# Shaping an antibody Fv against the R46 recombinase

The target is the resolvase/invertase-type catalytic domain of the R46 site-specific recombinase from Escherichia coli: RLFGYARVSTSQQSLDIQIKGLKEAGVKASRIFTDKASGSSTDRKGLDLLRMKVEEGDVTLVKKLDRLGRDTADMIQLTKEFDAQGVAVRFIDDGISTDGEMGKMVVTILSAVAQAERRRILERTNEGRQEAKLKG

The starting binder is an antibody Fv: VH: EVQLVQSGAEVKKPGESLKISCKGSGYKPNSRFYGWVRQMPGKGLEWMGIIRILTGMVRYSPSFQGQVTISADKSITTAYLQWSSLKASDTAMYYCARRAGLGDAAYWGQGTLVTVSS VL: DIVMTQTPLSSPVTLGQPASISCRSSQSEEEVSDPEFFSWLQQRPGQPPRLLIYDDPDRFSGVPDRFSGSGAGTDFTLKISRVEAEDVGVYYCMQSAQLPMTFGGGTKVEIK

Predicted structure:
Amino acid sequence: RLFGYARVSTSQQSLDIQIKGLKEAGVKASRIFTDKASGSSTDRKGLDLLRMKVEEGDVTLVKKLDRLGRDTADMIQLTKEFDAQGVAVRFIDDGISTDGEMGKMVVTILSAVAQAERRRILERTNEGRQEAKLKG
Amino acid sequence: EVQLVQSGAEVKKPGESLKISCKGSGYKPNSRFYGWVRQMPGKGLEWMGIIRILTGMVRYSPSFQGQVTISADKSITTAYLQWSSLKASDTAMYYCARRAGLGDAAYWGQGTLVTVSS
Amino acid sequence: DIVMTQTPLSSPVTLGQPASISCRSSQSEEEVSDPEFFSWLQQRPGQPPRLLIYDDPDRFSGVPDRFSGSGAGTDFTLKISRVEAEDVGVYYCMQSAQLPMTFGGGTKVEIK
């Protein structure tokens, strides 16, 4: 089964564009869950509903990496949660997918990038430029 | 055949704690969601919350957030509903239910009657 | 929260005659027309609820074919083609399209 997730900070038109892209990728409208980043960043009803609906063998489509979760660490945690339940995540515009043998490598790489970015933020000096992609 | 077996009826006084259980039958059915439903005397059904036993992920209906605790023990495929301090208004029948498909309540326990009176 | 409004509240029916129960969702968004988030439950006197219709119009295992579901827009209907004595009880609609999941207020079917 195909599910979709879309998220924006403020723009309904940007949300509509994501929904349209998910529909064009084959997701039924009723299986597209959405959130807007309101004043309450903990209120993610669309994501919670998605997490309650997906089962082993399902696929969740997201437009881009930054549409799942609020930051890189959150996105990685959510992606790993889905993977542990047997649910694949596909990032359409980024061409990234967690299913299959390559999917495990993708999750590992994303985890390493998130870890490296966290270290750079903590050390916050002049560089800021040395991301995980330079490592690998 | 999936069966949900709930703990027996309870008679309690206001202020007492209580923990009731729902055991799933069959072999290791931990990957599904188990829900709790309240039915007050002569009233309809109210969804209280659900738990995925395998991961411990819990979601409460807003009306029940902070009023009860839903937990699980995956080693015995058992979900729990718990009160720290019962009120007379908690007098009701409590059902557990299990999904088949998209959020449907396909399998139901026999119910646990909780009576809270002074 | 999505409010599910059932009508009628009570449906006295002569044995062998049809019964019809309606459920209306308070949400008017585009996905309210997808029946896969709608279900119908039956609660016989003194018994726990049981599933009749899931992913409308699919009947659950062991449910007689005299029970049928249908839906359009925000309106869903459960029909019993010929009411039997064992059909006495309260019927509930349920939605799982949004959190929290919600039930209708119930419709009592009884023999007159």

HC and LC mark the binder's heavy and light chains, and residues without a prefix belong to the target. Numbering is sequential along each chain, not an antibody scheme.

The site centres on a helix carrying D48, R51, M52 and K53. Initially, HC F33, HC I50 and LC L99 surround the hydrophobic M52, while LC F37 lies against K53. Nearby loops offer charges: K28 and R31 pair with LC E36, and E55 with HC R32 and HC R99.

All structures and binding changes here are computational predictions, not measurements. Each design builds on the template, the best sequence so far.

## 1. HC M57F, LC S33D, LC L99F

With HC M57F, LC S33D and LC L99F, the design scores above the starting template. The HC F57 ring in CDR-H2 spans D48, R51 and M52, where methionine met only R51, so broader coverage may help. LC F99 keeps M52 but leaves D48 and L49, and LC D33 makes no lasting contact. All three replacements carry forward.

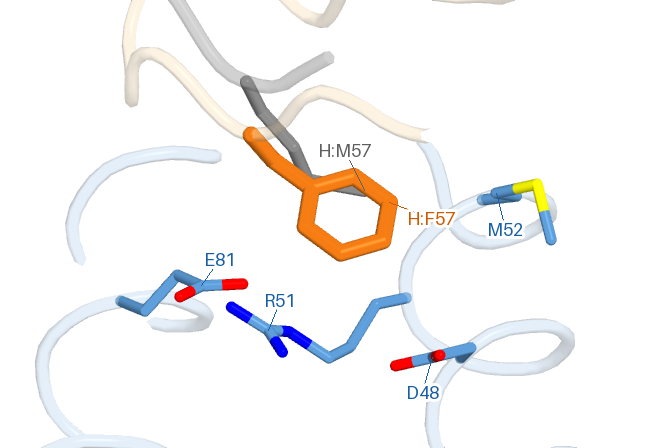
HC M57F beside D48, R51 and M52, with the old side chain gray, the new one orange and target residues blue. The close-ups each come from a single predicted structure, whose polar contacts are dashed; the text goes by what most predictions agree on, which may be fewer bonds.

## 2. HC R32Y, HC R52K, HC G101R

Combining HC R32Y, HC R52K and HC G101R is predicted to be neutral. HC positions 32 and 52 lose their salt bridges to E55, but lysine preserves the hydrogen bonds to the R51, M52 and V54 backbone, perhaps cushioning the loss. HC R101 only grazes the target. The template stays.

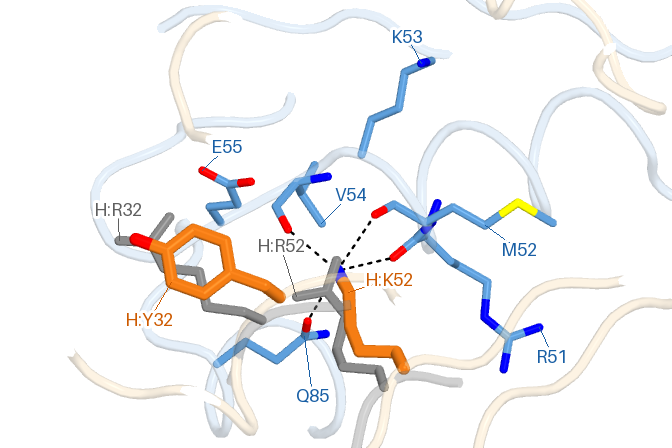
HC R52K and HC R32Y near R51, M52, V54 and E55.

## 3. HC Y27K, HC R52D, LC S96D

HC Y27K, HC R52D and LC S96D leave the modelled interaction about level. HC D52 gives up the backbone hydrogen bonds and approaches the like-charged E81, while HC K27 loses a faint E56 contact. The pose shifts, and new salt bridges from LC D96 to K53 and HC R32 to E81 may compensate. Nothing is kept.

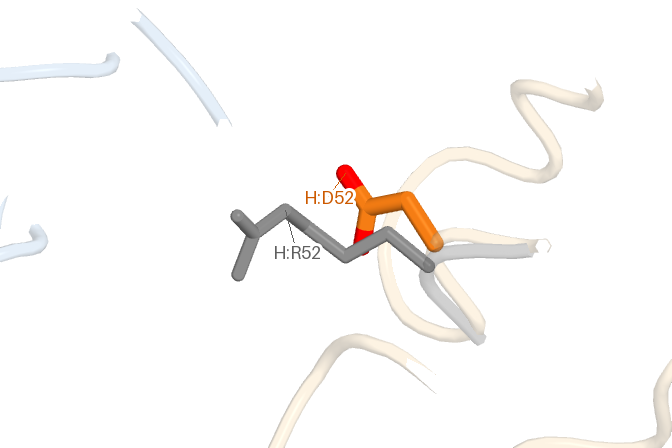
HC R52D, with the old binder laid onto the new pose and no target residue near enough to draw.

## 4. HC Y27N, LC E36Q, LC F37D

After HC Y27N, LC E36Q and LC F37D, the modelled interaction gets weaker. In CDR-L1, uncharged LC Q36 loses the salt bridges to K28 and R31. LC D37 pairs with K53, but the ring that covered F33 and K53 is gone. The new charge pair apparently cannot repay these losses. HC position 27 had little contact to lose.

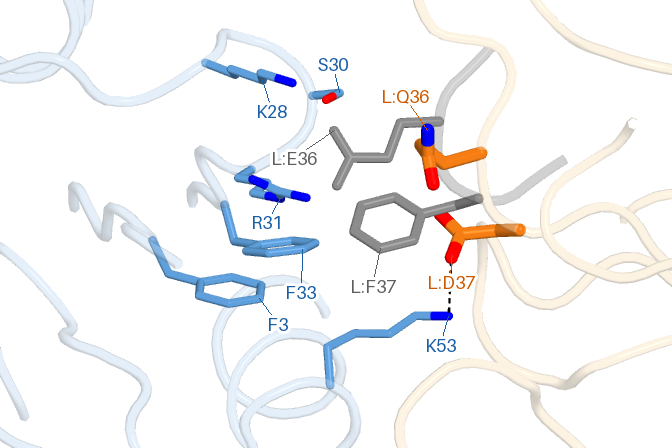
LC F37D and LC E36Q near K28, R31, F33 and K53.

## 5. HC F57L, HC R99A, LC A97R

The set HC F57L, HC R99A and LC A97R is predicted to be beneficial. HC L57 retains the ring's partners. LC R97 reaches from CDR-L3 to hydrogen-bond with the A29, S30 and I32 backbone, where alanine only brushed L49. HC A99 sacrifices an E55 salt bridge but removes a positive charge beside K53. The new bonds or the reduced repulsion could explain the gain, and this becomes the template.

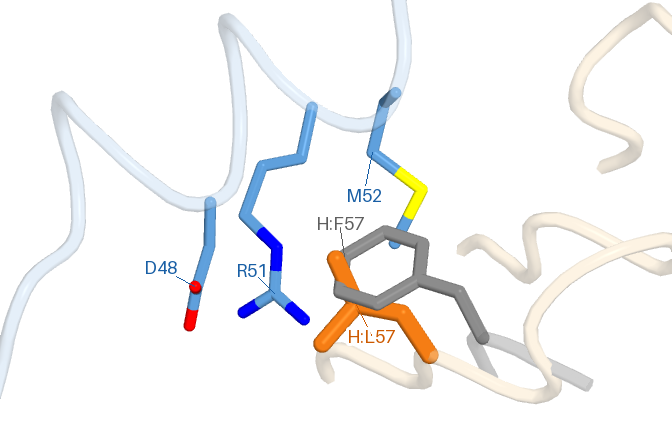
HC F57L beside D48, R51 and M52.

## 6. HC I50V, LC D33M, LC F37L

Carrying HC I50V, LC D33M and LC F37L, this design scores below the template. HC V50 still meets M52, but LC M33 loses contact with A29, and LC L37 rests on S30 instead of K53. Hydrophobicity alone may not substitute for the ring.

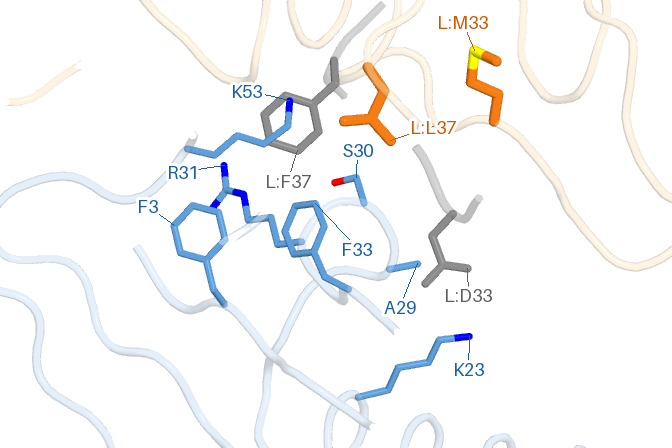
LC F37L and LC D33M near A29, S30, F33 and K53.

## 7. HC L57Y, LC E36G, LC F37E

Together, HC L57Y, LC E36G and LC F37E are predicted to be strongly deleterious. The binder cannot be placed reliably, so its new contacts are unknown. Removing both the acid facing R31 and the ring against K53 is a plausible cause.

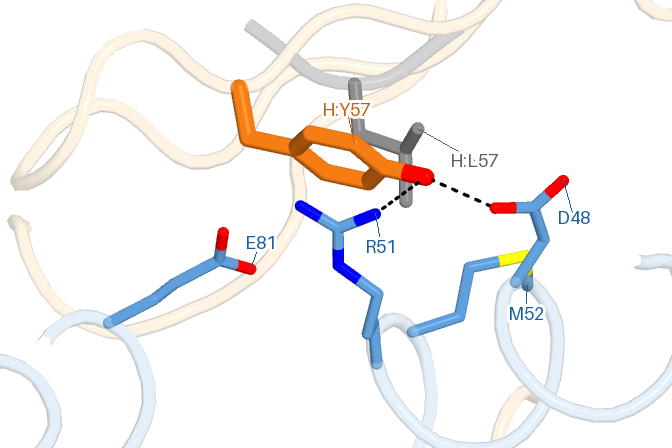
HC L57Y with D48, R51, M52 and E81.

## 8. HC L54I, HC V58I, HC G101R

The modelled interaction with HC L54I, HC V58I and HC G101R gets much weaker. HC I54 loses leucine's contact with Q85, while HC I58 remains peripheral. HC R101 in CDR-H3 pairs with E55 but approaches the positive R1. That replacement also appears in the neutral design 2, so it cannot simply take the blame.

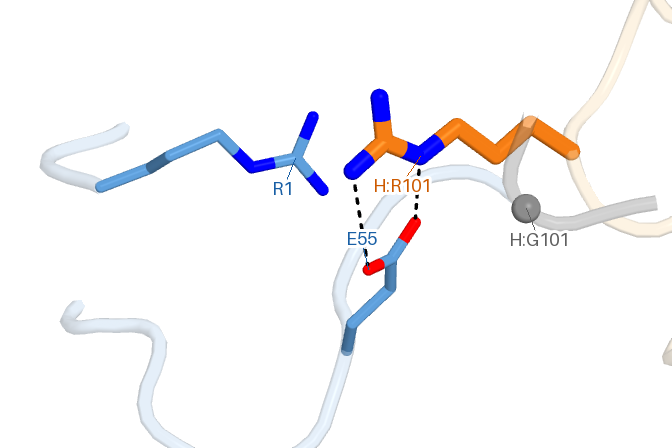
HC G101R near R1 and E55, with the old binder laid onto the new pose.

## 9. HC R32N, HC A100N, LC E36Q

HC R32N, HC A100N and LC E36Q give a design that scores far below the template. HC N32 leaves E55, HC N100 adds only glancing contact, and LC Q36 trades S30 and R31 for R1 and F3. The pose shifts, and HC I50 and HC R52 lose M52, suggesting that the disturbance reaches the centre of the site.

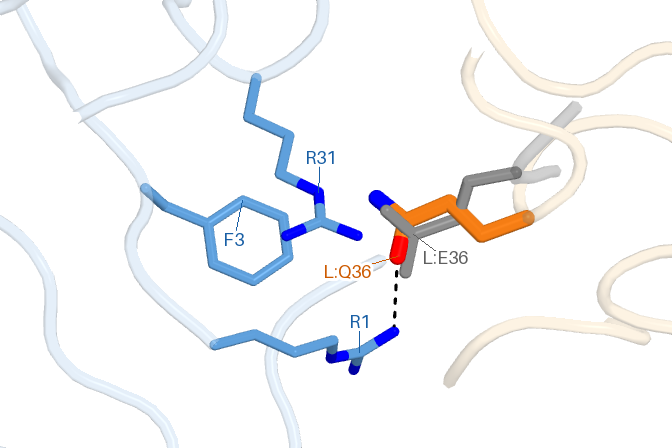
LC E36Q near R1, F3 and R31, with the old binder laid onto the new pose.

## 10. HC A100N, HC G101R, LC F37T

Introducing HC A100N, HC G101R and LC F37T is predicted to be highly deleterious. No dependable pose emerges to explain why. Of the replaced residues, only LC F37 has a firm contact in the template, with K53, though enlarging the small CDR-H3 residues could also distort that loop.

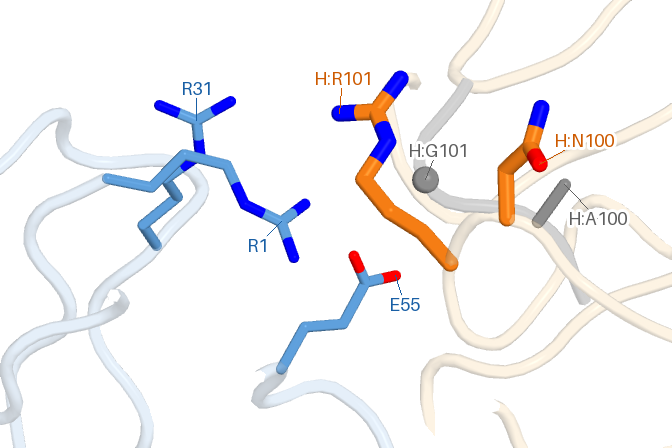
HC G101R and HC A100N with R1, R31 and E55.

## 11. HC F33P, HC R52K, LC S96G

With HC F33P, HC R52K and LC S96G, the modelled interaction gets stronger. HC P33 still touches M52, and HC K52 adds R51 to its backbone partners M52 and V54. LC G96 keeps its hydrogen bond to K53, which uses the binder's backbone and needs no side chain. HC L102 also gains contact with F3 and K53, suggesting a better overall fit. All three replacements enter the template.

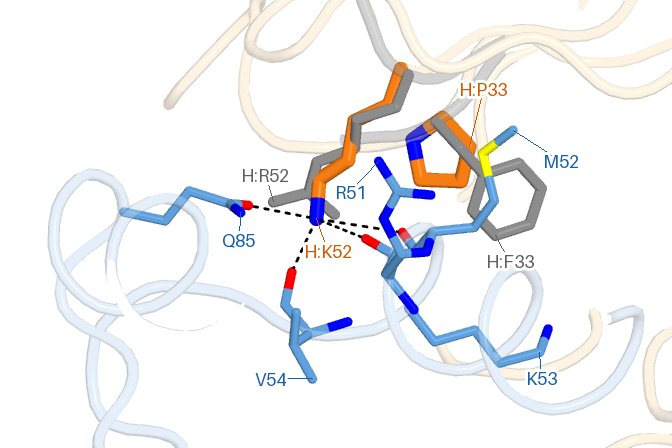
HC R52K and HC F33P near R51, M52, V54 and Q85.

## 12. HC S31D, LC F37T, LC R97K

A design with HC S31D, LC F37T and LC R97K scores far below the template. LC T37 loses F33 and K53. LC K97 keeps its charge but loses the bonds to the S30 and I32 backbone, perhaps because it lacks arginine's broad array of donors. HC D31 stays marginal, and the pose shifts.

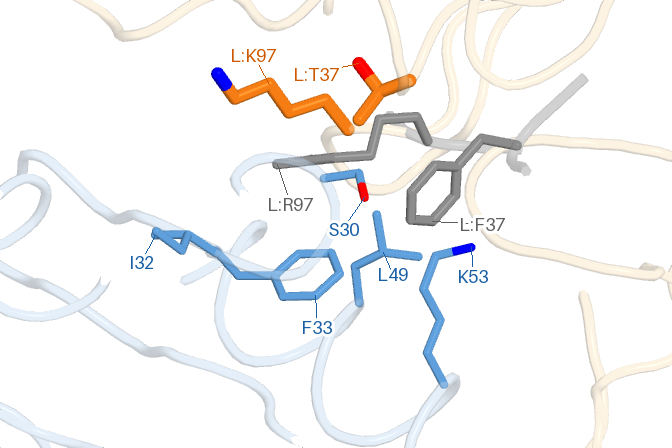
LC R97K and LC F37T near S30, I32, F33 and K53.

## 13. HC R32H, HC K52W, HC L102E

HC R32H, HC K52W and HC L102E make the modelled interaction much weaker. Histidine loses the E55 salt bridge, and tryptophan lies against D48 and R51 without lysine's hydrogen bonds. HC E102 abandons F3 and K53 and sits near the like-charged E55. Bulk and repulsion may both drive the accompanying shift in pose.

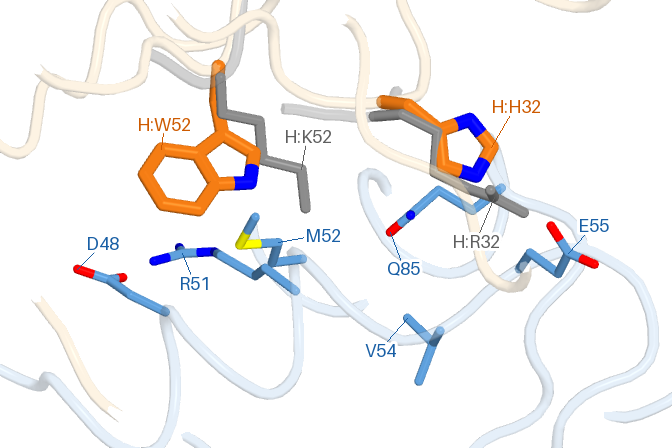
HC K52W and HC R32H near D48, R51 and E55, with the old binder laid onto the new pose.

## 14. HC K52L, HC T55L, LC D34Q

Jointly, HC K52L, HC T55L and LC D34Q are predicted to be neutral. HC L52 touches M52 without hydrogen bonds, HC L55 keeps E81 but not Q85, and LC Q34 releases K28 and S30. New bonds from HC R32 to the K53 and V54 backbone may offset this. The template stands.

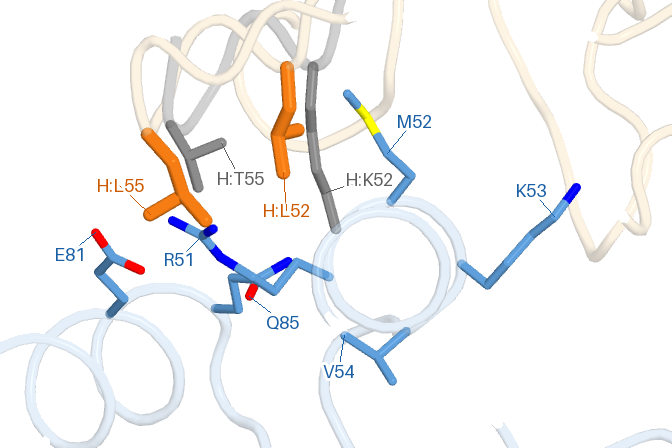
HC K52L and HC T55L near M52, E81 and Q85.

## 15. HC L102N, LC F38L, LC G96S

With HC L102N, LC F38L and LC G96S, the design scores about level with the template. HC N102 exchanges F3 and K53 for a hydrogen bond to R1, while LC S96 adds a side-chain bond to K53, possibly an even trade. LC position 38 has no steady contact either way. These replacements are not kept.

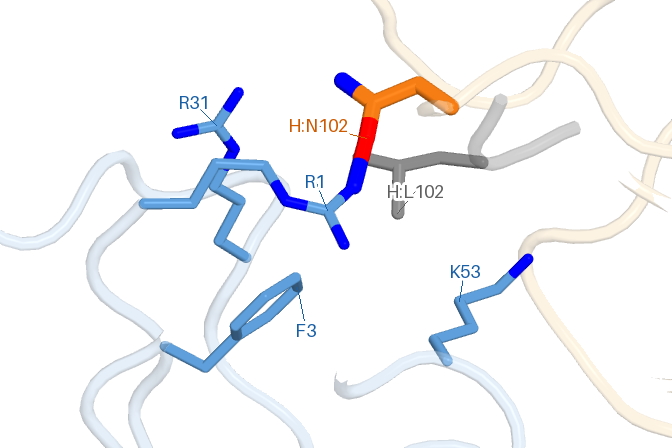
HC L102N near R1, F3 and K53.

## What this target wants

Design 11 is the best overall and scores far above the start: VH: EVQLVQSGAEVKKPGESLKISCKGSGYKPNSRPYGWVRQMPGKGLEWMGIIKILTGLVRYSPSFQGQVTISADKSITTAYLQWSSLKASDTAMYYCARAAGLGDAAYWGQGTLVTVSS VL: DIVMTQTPLSSPVTLGQPASISCRSSQSEEEVDDPEFFSWLQQRPGQPPRLLIYDDPDRFSGVPDRFSGSGAGTDFTLKISRVEAEDVGVYYCMQGRQFPMTFGGGTKVEIK

It carries HC F33P, HC R52K, HC M57L and HC R99A, with LC S33D, LC S96G, LC A97R and LC L99F.

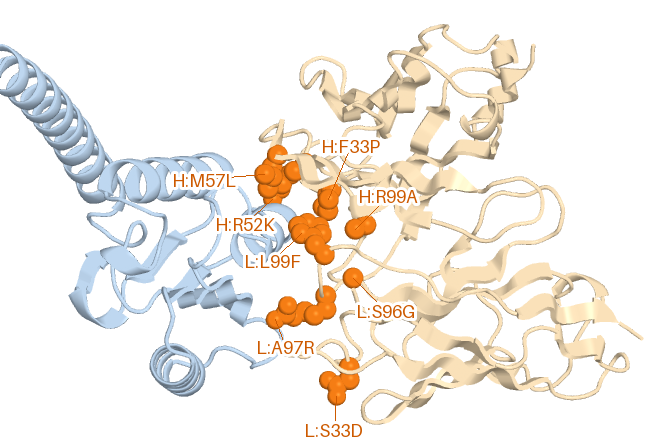
The final complex, with the target pale blue, the binder pale orange and side chains that differ from the start as orange spheres.

Because replacements come in groups, preferences at single positions are inferences. The predictions favor nonpolar side chains around M52, supplied by HC P33, HC I50 and HC L57, with LC F99 further along the helix. They also favor complementary charges around this patch: HC R59 for D48, HC R32 for E55, HC K28 for E56, and LC E36 for K28 and R31. An aromatic LC F37 suits F33 and K53, while LC R97 and HC K52 donate hydrogen bonds to exposed target backbone.

HC position 52 has some latitude, since aspartate and leucine appear in neutral designs, though tryptophan accompanies a large predicted loss. An acid at HC position 102 and lysine at LC position 97 also look unfavorable. Most consistently, the predictions favor leaving LC E36 and LC F37 in place: every design that replaces either scores below its template.